# Mutating a minibinder against ribonuclease VapC

Target, ribonuclease VapC: MILVDTSAWIEWLIGSPTGEKLSEHLPEQGEWLVPTMVQLELAKWLTREVGEDKADQVIAFTQVCHVVPLDTEIALAAAESCREHKLATADAIIFATARAQGAMLLTCDAHFEGLPGVTLIEKIRA

Starting minibinder: MKLSKEERKELAERIDALIDEFLAKVEQLRREADTSPEARKLLERYSIAEPRLMKALERMERERQ

Modelled complex:
């Protein structure tokens, strides 16, 4: 199981060179974990960039993945991760979700660098 | 990430392609479900996403007239 975070979703959706590189790590979408925090962040970004209709379509598509809601266990682990790893709240929830599920976290966000169970795909720059 | 006008157009087109692929897969699984238990099992998984998607697409199809 691979947790695909918001940064990786964005690069994959836009088809950037970074998105193409991270596709090499991705199994069939049915094996992706998608935290509800990632759905929240995607919905906000997609609505802003391409409107509510397209955002709704993508969120519906994520239901093919294994959607993991924020529950008490994950919330409390996330609070600890904020302090221990100096993660912002959303990142801490995403990291705690991956740890609770025993999943690898696939990300383009350098804030996760060096953390256990994280595969960081560095953004490709000119 | 903030996209340019052209990048937004490209993203919208990529989303359309993603959704078309999903719908084609659902149709394929529906045709196979009568004779394939594996296709029936996969269709159940895909049907979790389908109600929300179909609601959005019904609006789009009315606008195509």
């Amino acid at each position: 199981m691979i947790l695909v975070d918001t940064s990786a979703w964005i690069e994959w959706l836009i088809g950037s060179p970074t998105g193409e590189k991270l596709s090499e790590h991705l199994p069939e979408q049915g094996e992706w974990l998608v935290p509800t925090m990632v759905q929240l962040e995607l919905a906000k970004w997609l609505t802003r960039e391409v409107g509510e209709d397209k955002a709704d379509q993508v969120i519906a598509f994520t239901q093919v993945c294994h959607v993991v809601p924020l529950d008490t266990e994950i919330a409390l682990a996330a609070a600890e991760s904020c302090r221990e790893h100096k993660l912002a709240t959303a990142d801490a929830i995403i990291f705690a979700t991956a740890r609770a599920q025993g999943a690898m976290l696939l990300t383009c966000d350098a804030h996760f660098e060096g953390l256990p169970g994280v595969t960081l795909i560095e953004k490709i720059r000119a | 990430m903030k996209l340019s006008k052209e990048e937004r157009k490209e993203l919208a087109e990529r989303i359309d392609a993603l959704i078309d692929e999903f719908l084609a897969k659902v149709e394929q699984l529906r045709r196979e479900a009568d004779t394939s238990p594996e296709a029936r099992k996969l269709l159940e998984r895909y049907s979790i996403a389908e109600p929300r998607l179909m609601k959005a697409l019904e609006r789009m199809e009315r606008e195509r007239q």

Every structure and binding outcome here is computed, and none is measured.

## Mutant 1

Does p.Leu3Met + p.Ala49Val make the starting design a better binder? No, it is predicted to be about the same, so the start remains the current lead.

The binder's Met3, in the N-terminal loop, still touches target Glu49 but lacks leucine's backbone hydrogen bond to it and its contact with target Trp45. In helix 2, binder position 49 trades target Gln63 for Ala60. Gains and losses may cancel.

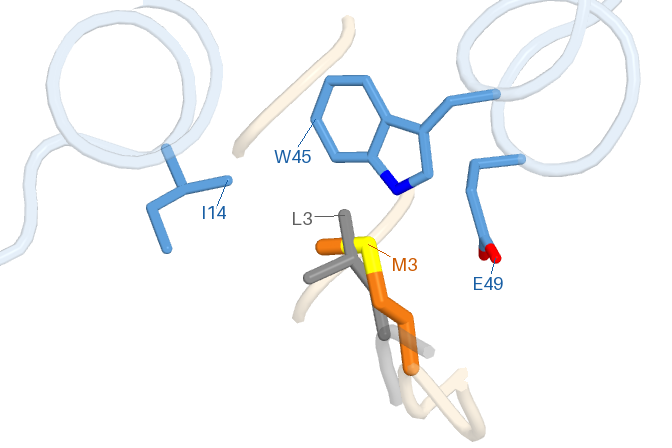
The p.Leu3Met site near target Trp45 and Glu49, with the old side chain gray, the new one orange and target residues blue. Each close-up shows one of several predicted models, with close polar atoms joined by dashes; only those that persist from model to model count as bonds in the text.

## Mutant 2

Should you prioritize p.Leu18Phe when choosing which binders to make? There is no particular reason to, as predicted binding is essentially unchanged.

Leucine and phenylalanine both rest against target Trp12 and Phe61 from the binder's first helix. This aromatic patch seems to accept either hydrophobic side chain.

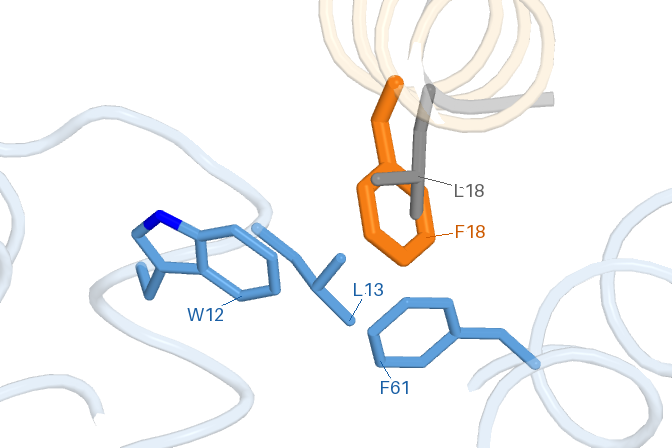
The p.Leu18Phe site with target Trp12, Leu13 and Phe61.

## Mutant 3

Is p.Leu3Phe + p.Ile15Met + p.Phe22Tyr favourable or unfavourable for binding? It is predicted to be strongly unfavourable.

In the current lead, all three binder residues make nonpolar contacts: Leu3 with target Trp45, Ile15 with target Val58, and Phe22 with target Phe61 and Val64. The mutant cannot be placed reliably on the target, so its contacts are unknown and no single mutation can be blamed.

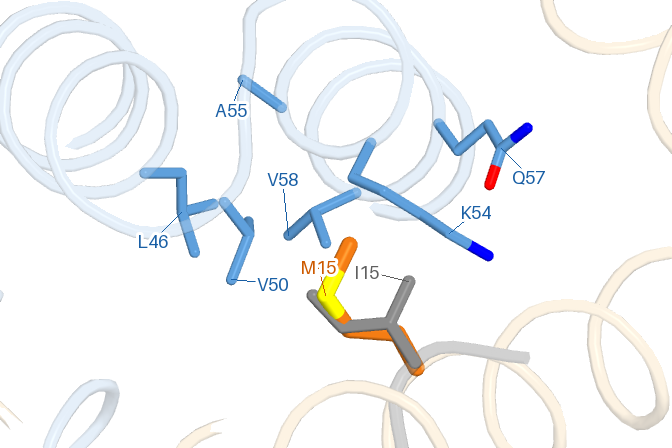
The p.Ile15Met site with target Val50, Lys54 and Val58.

## Mutant 4

Is binding diminished in the p.Leu53Ala + p.Met60Glu mutant? No, predicted binding is enhanced, and this becomes the current lead.

In binder helix 2, Met60 only grazes target Lys54 and Gln57, whereas Glu60 forms a salt bridge with the first and a hydrogen bond with the second. These bonds plausibly outweigh repulsion from nearby target Asp53. The binder's Ala53 also gives up leucine's contact with target Gln57, and the two mutations' effects cannot be separated.

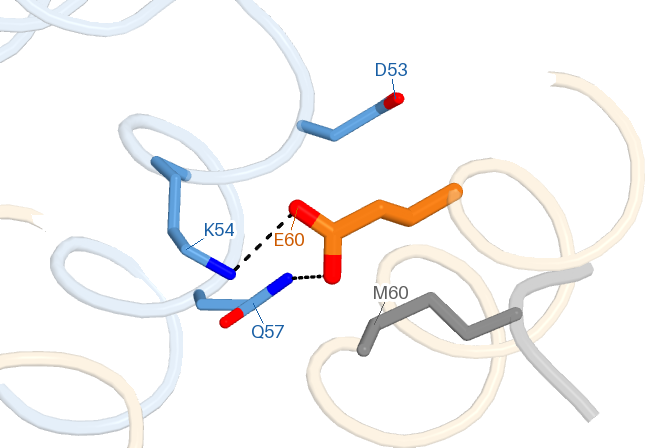
The p.Met60Glu site with target Asp53, Lys54 and Gln57.

## Mutant 5

Would the p.Met1Arg mutant bind less well than the current lead? No, it is expected to bind about as well.

At the binder's N-terminus, arginine keeps methionine's contacts with target Ile10, Ile14 and Trp45 and adds a salt bridge to target Glu11. An ion pair at a potentially mobile chain end may be worth little.

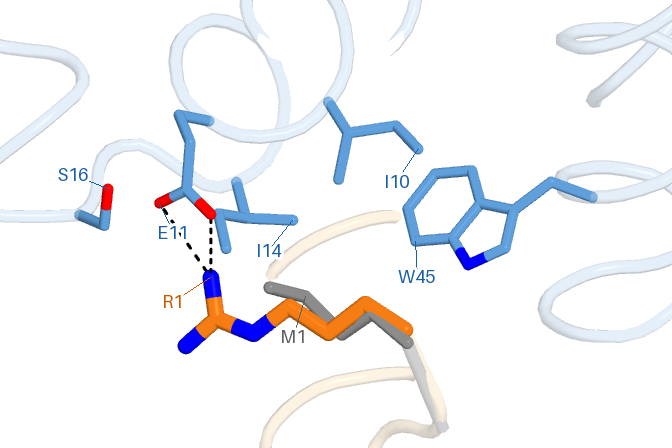
The p.Met1Arg site with target Ile10, Glu11, Ile14 and Trp45.

## Mutant 6

Does p.Leu57Phe make this a better binder? No, it is predicted to make a far worse one.

Leu57 in binder helix 2 sits against target Gln57, while phenylalanine hardly makes contact. The rigid ring may fit poorly here, though this small contact change does not explain so large a drop.

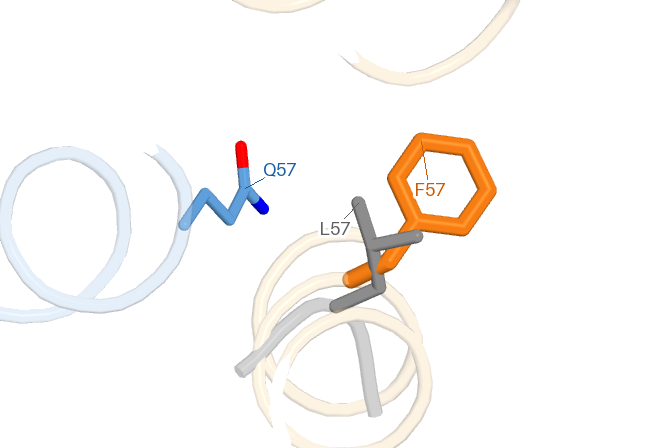
The p.Leu57Phe site with target Gln57.

## Mutant 7

Should p.Lys2Asn + p.Arg8Lys be a priority? Not especially, since modelled binding stays about level.

Binder loop position 2 only skims the target with either residue. In helix 1, the binder's Lys8 preserves arginine's packing and salt bridge with target Glu49, suggesting that either positive side chain serves.

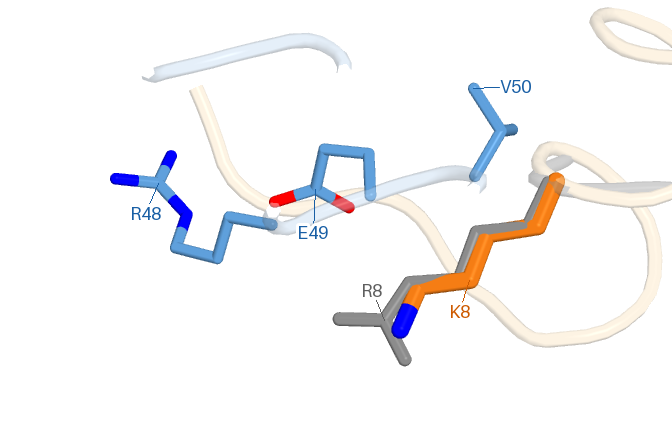
The p.Arg8Lys site with target Arg48, Glu49 and Val50.

## Mutant 8

Is p.Ala12Gln favourable or unfavourable? Neither, as it looks neutral in the prediction.

Ala12 in binder helix 1 scarcely reaches target Val50 and Lys54, and the longer glutamine lies against both. The added contact may only repay the cost of ordering a flexible, polar side chain.

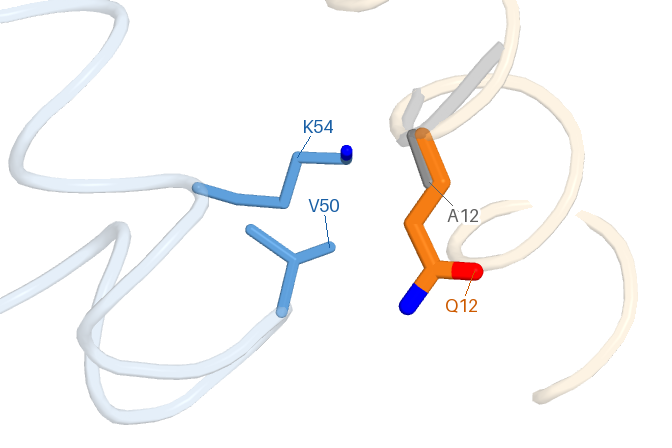
The p.Ala12Gln site with target Val50 and Lys54.

## Mutant 9

Is binding diminished by p.Ile15Phe + p.Glu63Ala? Yes, predicted binding is greatly diminished.

The binder's Ile15 nestles against target Lys54 and Val58, and its Glu63 lies near the like-charged target Asp53. The mutant yields no trustworthy bound structure. Since removing a repulsion should do little harm, crowding by phenylalanine is the likelier cause, though it is not tested alone.

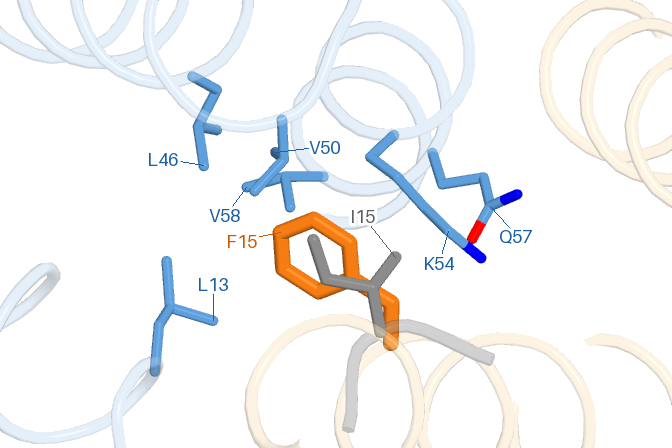
The p.Ile15Phe site with target Val50, Lys54, Gln57 and Val58.

## Mutant 10

Would p.Asp16Ser + p.Glu60Asp + p.Glu63Asn bind less well than the current lead? Yes, less well, according to the prediction.

At binder position 16, a salt bridge to target Lys54 becomes a hydrogen bond. The binder's shorter Asp60 still pairs with that lysine but loses the hydrogen bond to target Gln57. A new hydrogen bond from binder Asn63 to target Asp53 apparently fails to compensate.

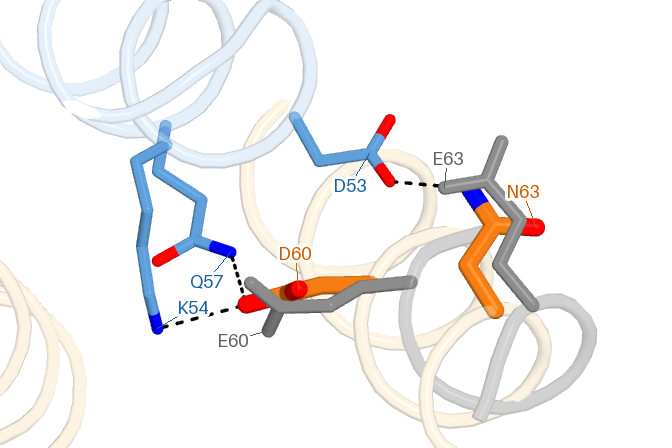
The p.Glu60Asp + p.Glu63Asn sites with target Asp53, Lys54 and Gln57.

## Mutant 11

Does p.Asp16Phe improve the binder? No, its computed binding is worse.

Phenylalanine in binder helix 1 only brushes target Lys54, where aspartate makes a salt bridge. Losing that charge pair is a likely cause, although helix 2 contacts also shift, with binder Arg52 leaving target Ala60 and Gln63 for Glu52 and Asp56.

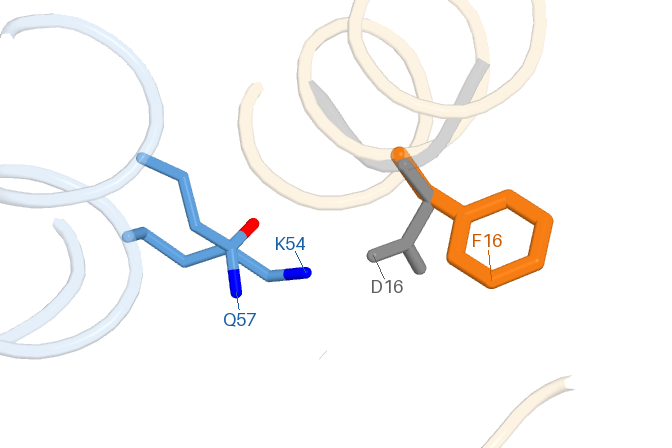
The p.Asp16Phe site with target Lys54 and Gln57.

## Mutant 12

Should you prioritize p.Asp16Tyr? No, deprioritize it, because predicted binding falls.

Tyrosine likewise gives up the salt bridge and has little contact with target Lys54, this time with no changes elsewhere. That strengthens the inference that negative charge matters at binder position 16.

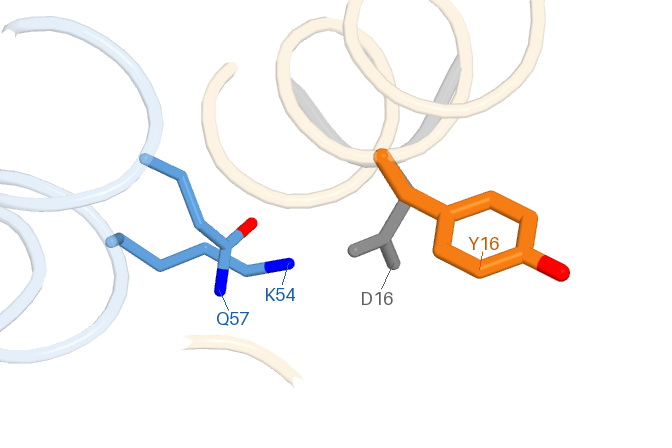
The p.Asp16Tyr site with target Lys54 and Gln57.

## Mutant 13

Is p.Lys2Asn + p.Asp16Ser + p.Glu60Asp favourable or unfavourable? It is computed to be unfavourable.

The binder's Asn2 remains peripheral. As in mutant 10, its Ser16 offers target Lys54 a hydrogen bond in place of a salt bridge, and its Asp60 makes no hydrogen bond to target Gln57. The repeat points to these two shared mutations without dividing the blame.

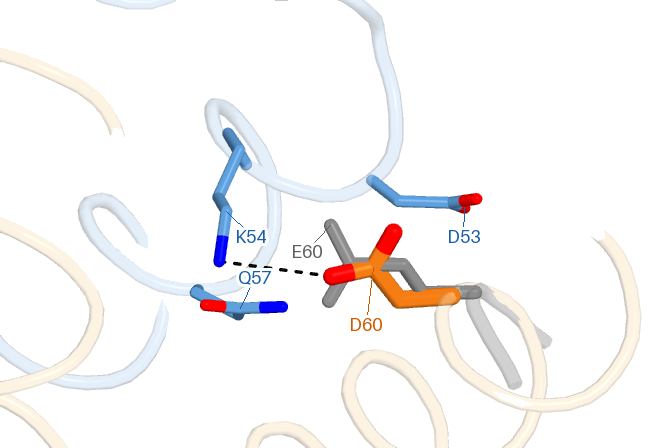
The p.Glu60Asp site with target Asp53, Lys54 and Gln57.

## Mutant 14

Is binding diminished in the p.Phe22Leu mutant? No, it is predicted to be enhanced, and the mutation joins the current lead.

Just before this change, Phe22 in binder helix 1 contacts only target Val64. Leucine reaches both Val64 and Phe61 of the target, so the smaller, branched side chain may fit this hydrophobic surface more closely.

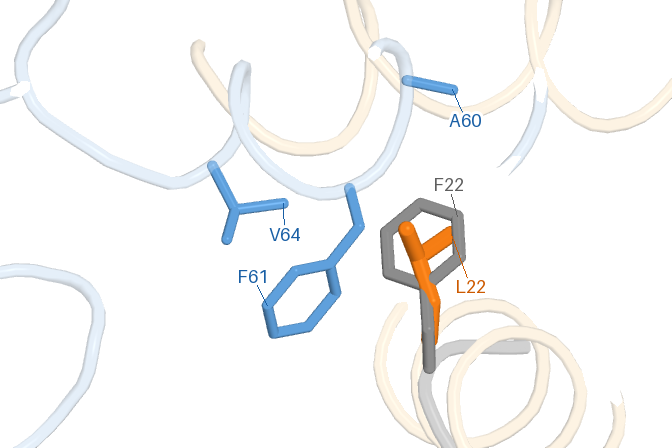
The p.Phe22Leu site with target Ala60, Phe61 and Val64.

## Mutant 15

Would p.Arg45Met + p.Ala56Asn bind less well than the current lead? Yes, it is expected to bind far less well.

In binder helix 2, Arg45 hydrogen bonds to the backbone of target Val64, while methionine finds no lasting contact. Binder Ala56 fits against target Asp56 and Gln57, packing that the larger asparagine mostly loses. Either change, or both, could loosen this helix's hold.

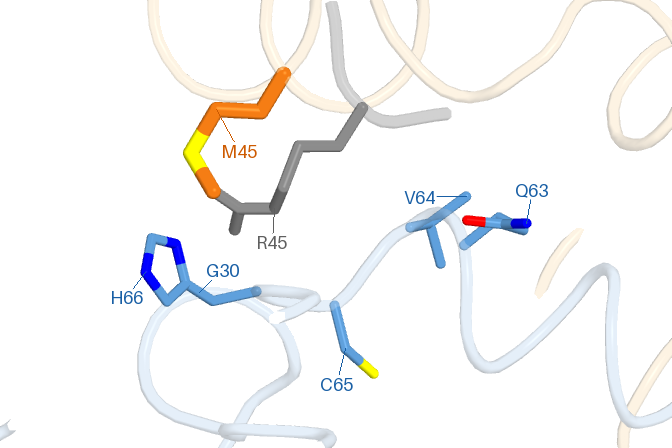
The p.Arg45Met site with target Gln63, Val64 and His66.

## Mutant 16

Does p.Met1Asp + p.Leu11Ile + p.Arg45Asn make a better binder? Yes, it is predicted to, and all three mutations pass into the current lead.

In helix 1, the binder's Ile11 keeps leucine's hydrophobic contacts with target Leu13, Ile14, Trp45 and Val50, and adds a main-chain hydrogen bond with Leu13. Binder position 45 moves from target Val64 to Gln63, with packing and a backbone hydrogen bond. The binder's Asp1 loses methionine's hold on the target. This mutant alone cannot show which change helps.

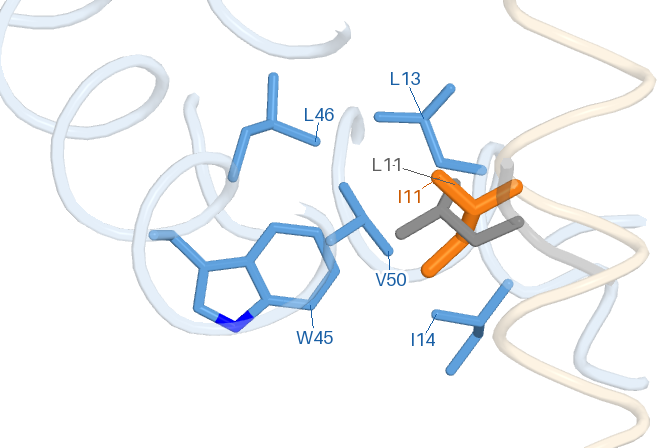
The p.Leu11Ile site with target Leu13, Ile14, Trp45 and Val50.

## Mutant 17

Should you prioritize the reversion p.Asp1Met? There is no particular reason to, as predicted binding hardly moves.

Aspartate has no stable target partner, and the restored methionine merely grazes target Glu49. Binder position 1 therefore seems to contribute little to the preceding gain.

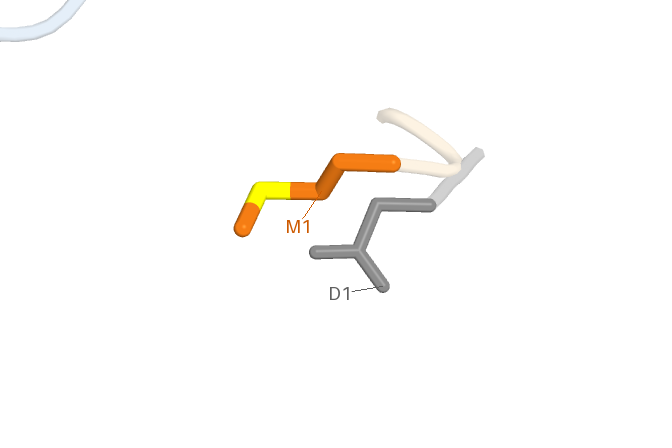
The p.Asp1Met site, with no target residue near enough to draw.

## Mutant 18

Is p.Ile11Leu + p.Asn45Arg favourable or unfavourable? The prediction is unfavourable.

Binder position 11 loses its main-chain hydrogen bond with target Leu13, and position 45 returns from target Gln63 to Val64. Together with mutant 17, this places the earlier gain in the binder's Ile11, Asn45 or both.

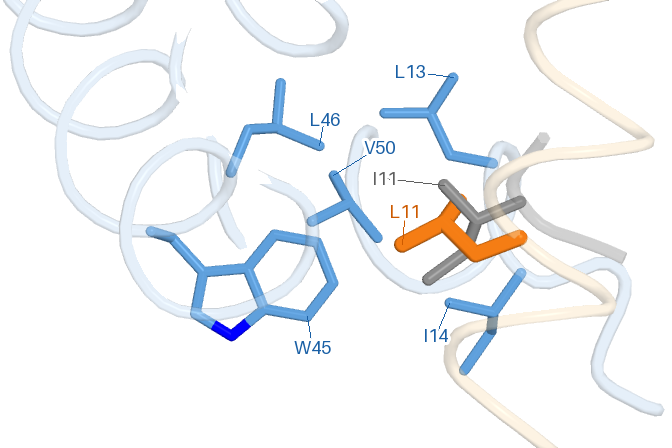
The p.Ile11Leu site with target Leu13, Ile14, Trp45 and Val50.

## Mutant 19

Is binding diminished by p.Ile11Leu + p.Leu22Met + p.Leu57Val? Yes, modelled binding is sharply diminished.

The binder's Leu11 loses contact with target Ile14 and the hydrogen bond with target Leu13. Its Met22 keeps target Ala60 and Phe61 but misses Val64, while its Val57 still meets target Gln57. Each swap is conservative, but several small changes in fit may add up.

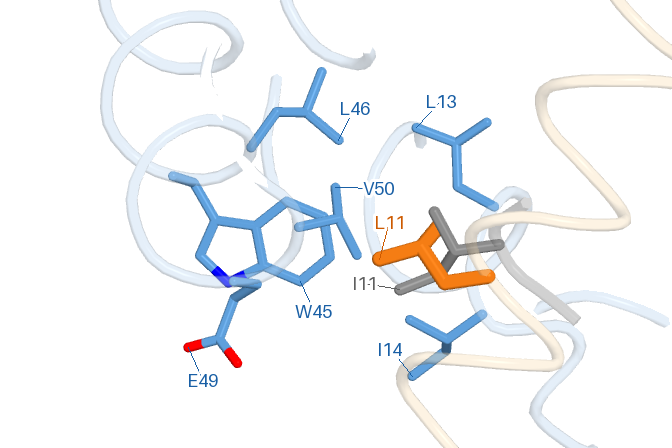
The p.Ile11Leu site with target Leu13, Ile14, Trp45, Glu49 and Val50.

## The best design and what VapC wants

The best design overall is mutant 16, predicted to bind far better than the start. It carries p.Met1Asp + p.Leu11Ile + p.Phe22Leu + p.Arg45Asn + p.Leu53Ala + p.Met60Glu.

Final sequence: DKLSKEERKEIAERIDALIDELLAKVEQLRREADTSPEARKLLENYSIAEPRAMKALEREERERQ

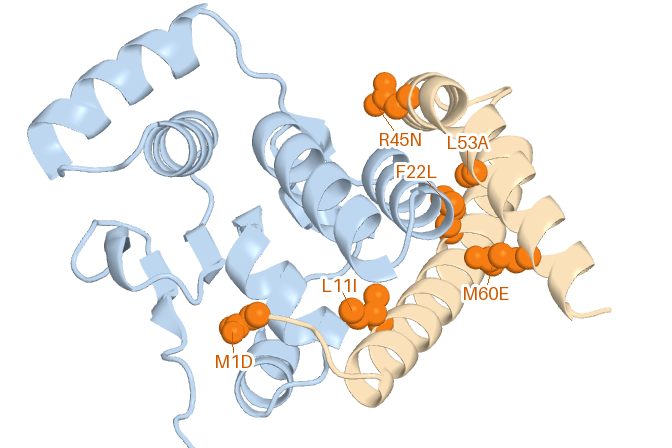
The final complex, with the target pale blue, the binder pale orange and side chains that differ from the start as orange spheres.

Along binder helix 1, the predictions favour branched hydrophobic side chains: Ile11 against target Leu13, Ile14, Trp45 and Val50, Ile15 against target Val58, and Leu22 against target Phe61 and Val64. Binder position 18 can cover target Trp12 and Phe61 with either leucine or phenylalanine.

Around this core, they favour complementary charges. The binder's Asp16 and Glu60 both pair with target Lys54, and glutamate is long enough to bond with target Gln57 too. Arginine or lysine at binder position 8 meets target Glu49. The binder's Arg14, Arg52 and Arg59 also form modelled salt bridges, though none is varied. Helix 2 fares best with Asn45 beside target Gln63, a small Ala56, and Leu57 against target Gln57, while the side chains tried at binder positions 1, 2 and 12 seem to matter little.

The predictions argue against aromatic residues at binder position 16 and phenylalanine at 57. With less certainty, because these mutations come in combinations, they also discourage methionine or phenylalanine at 15, serine at 16 with aspartate at 60, and methionine at 45 with asparagine at 56. Overall, they favour close fit and matched charge over added bulk.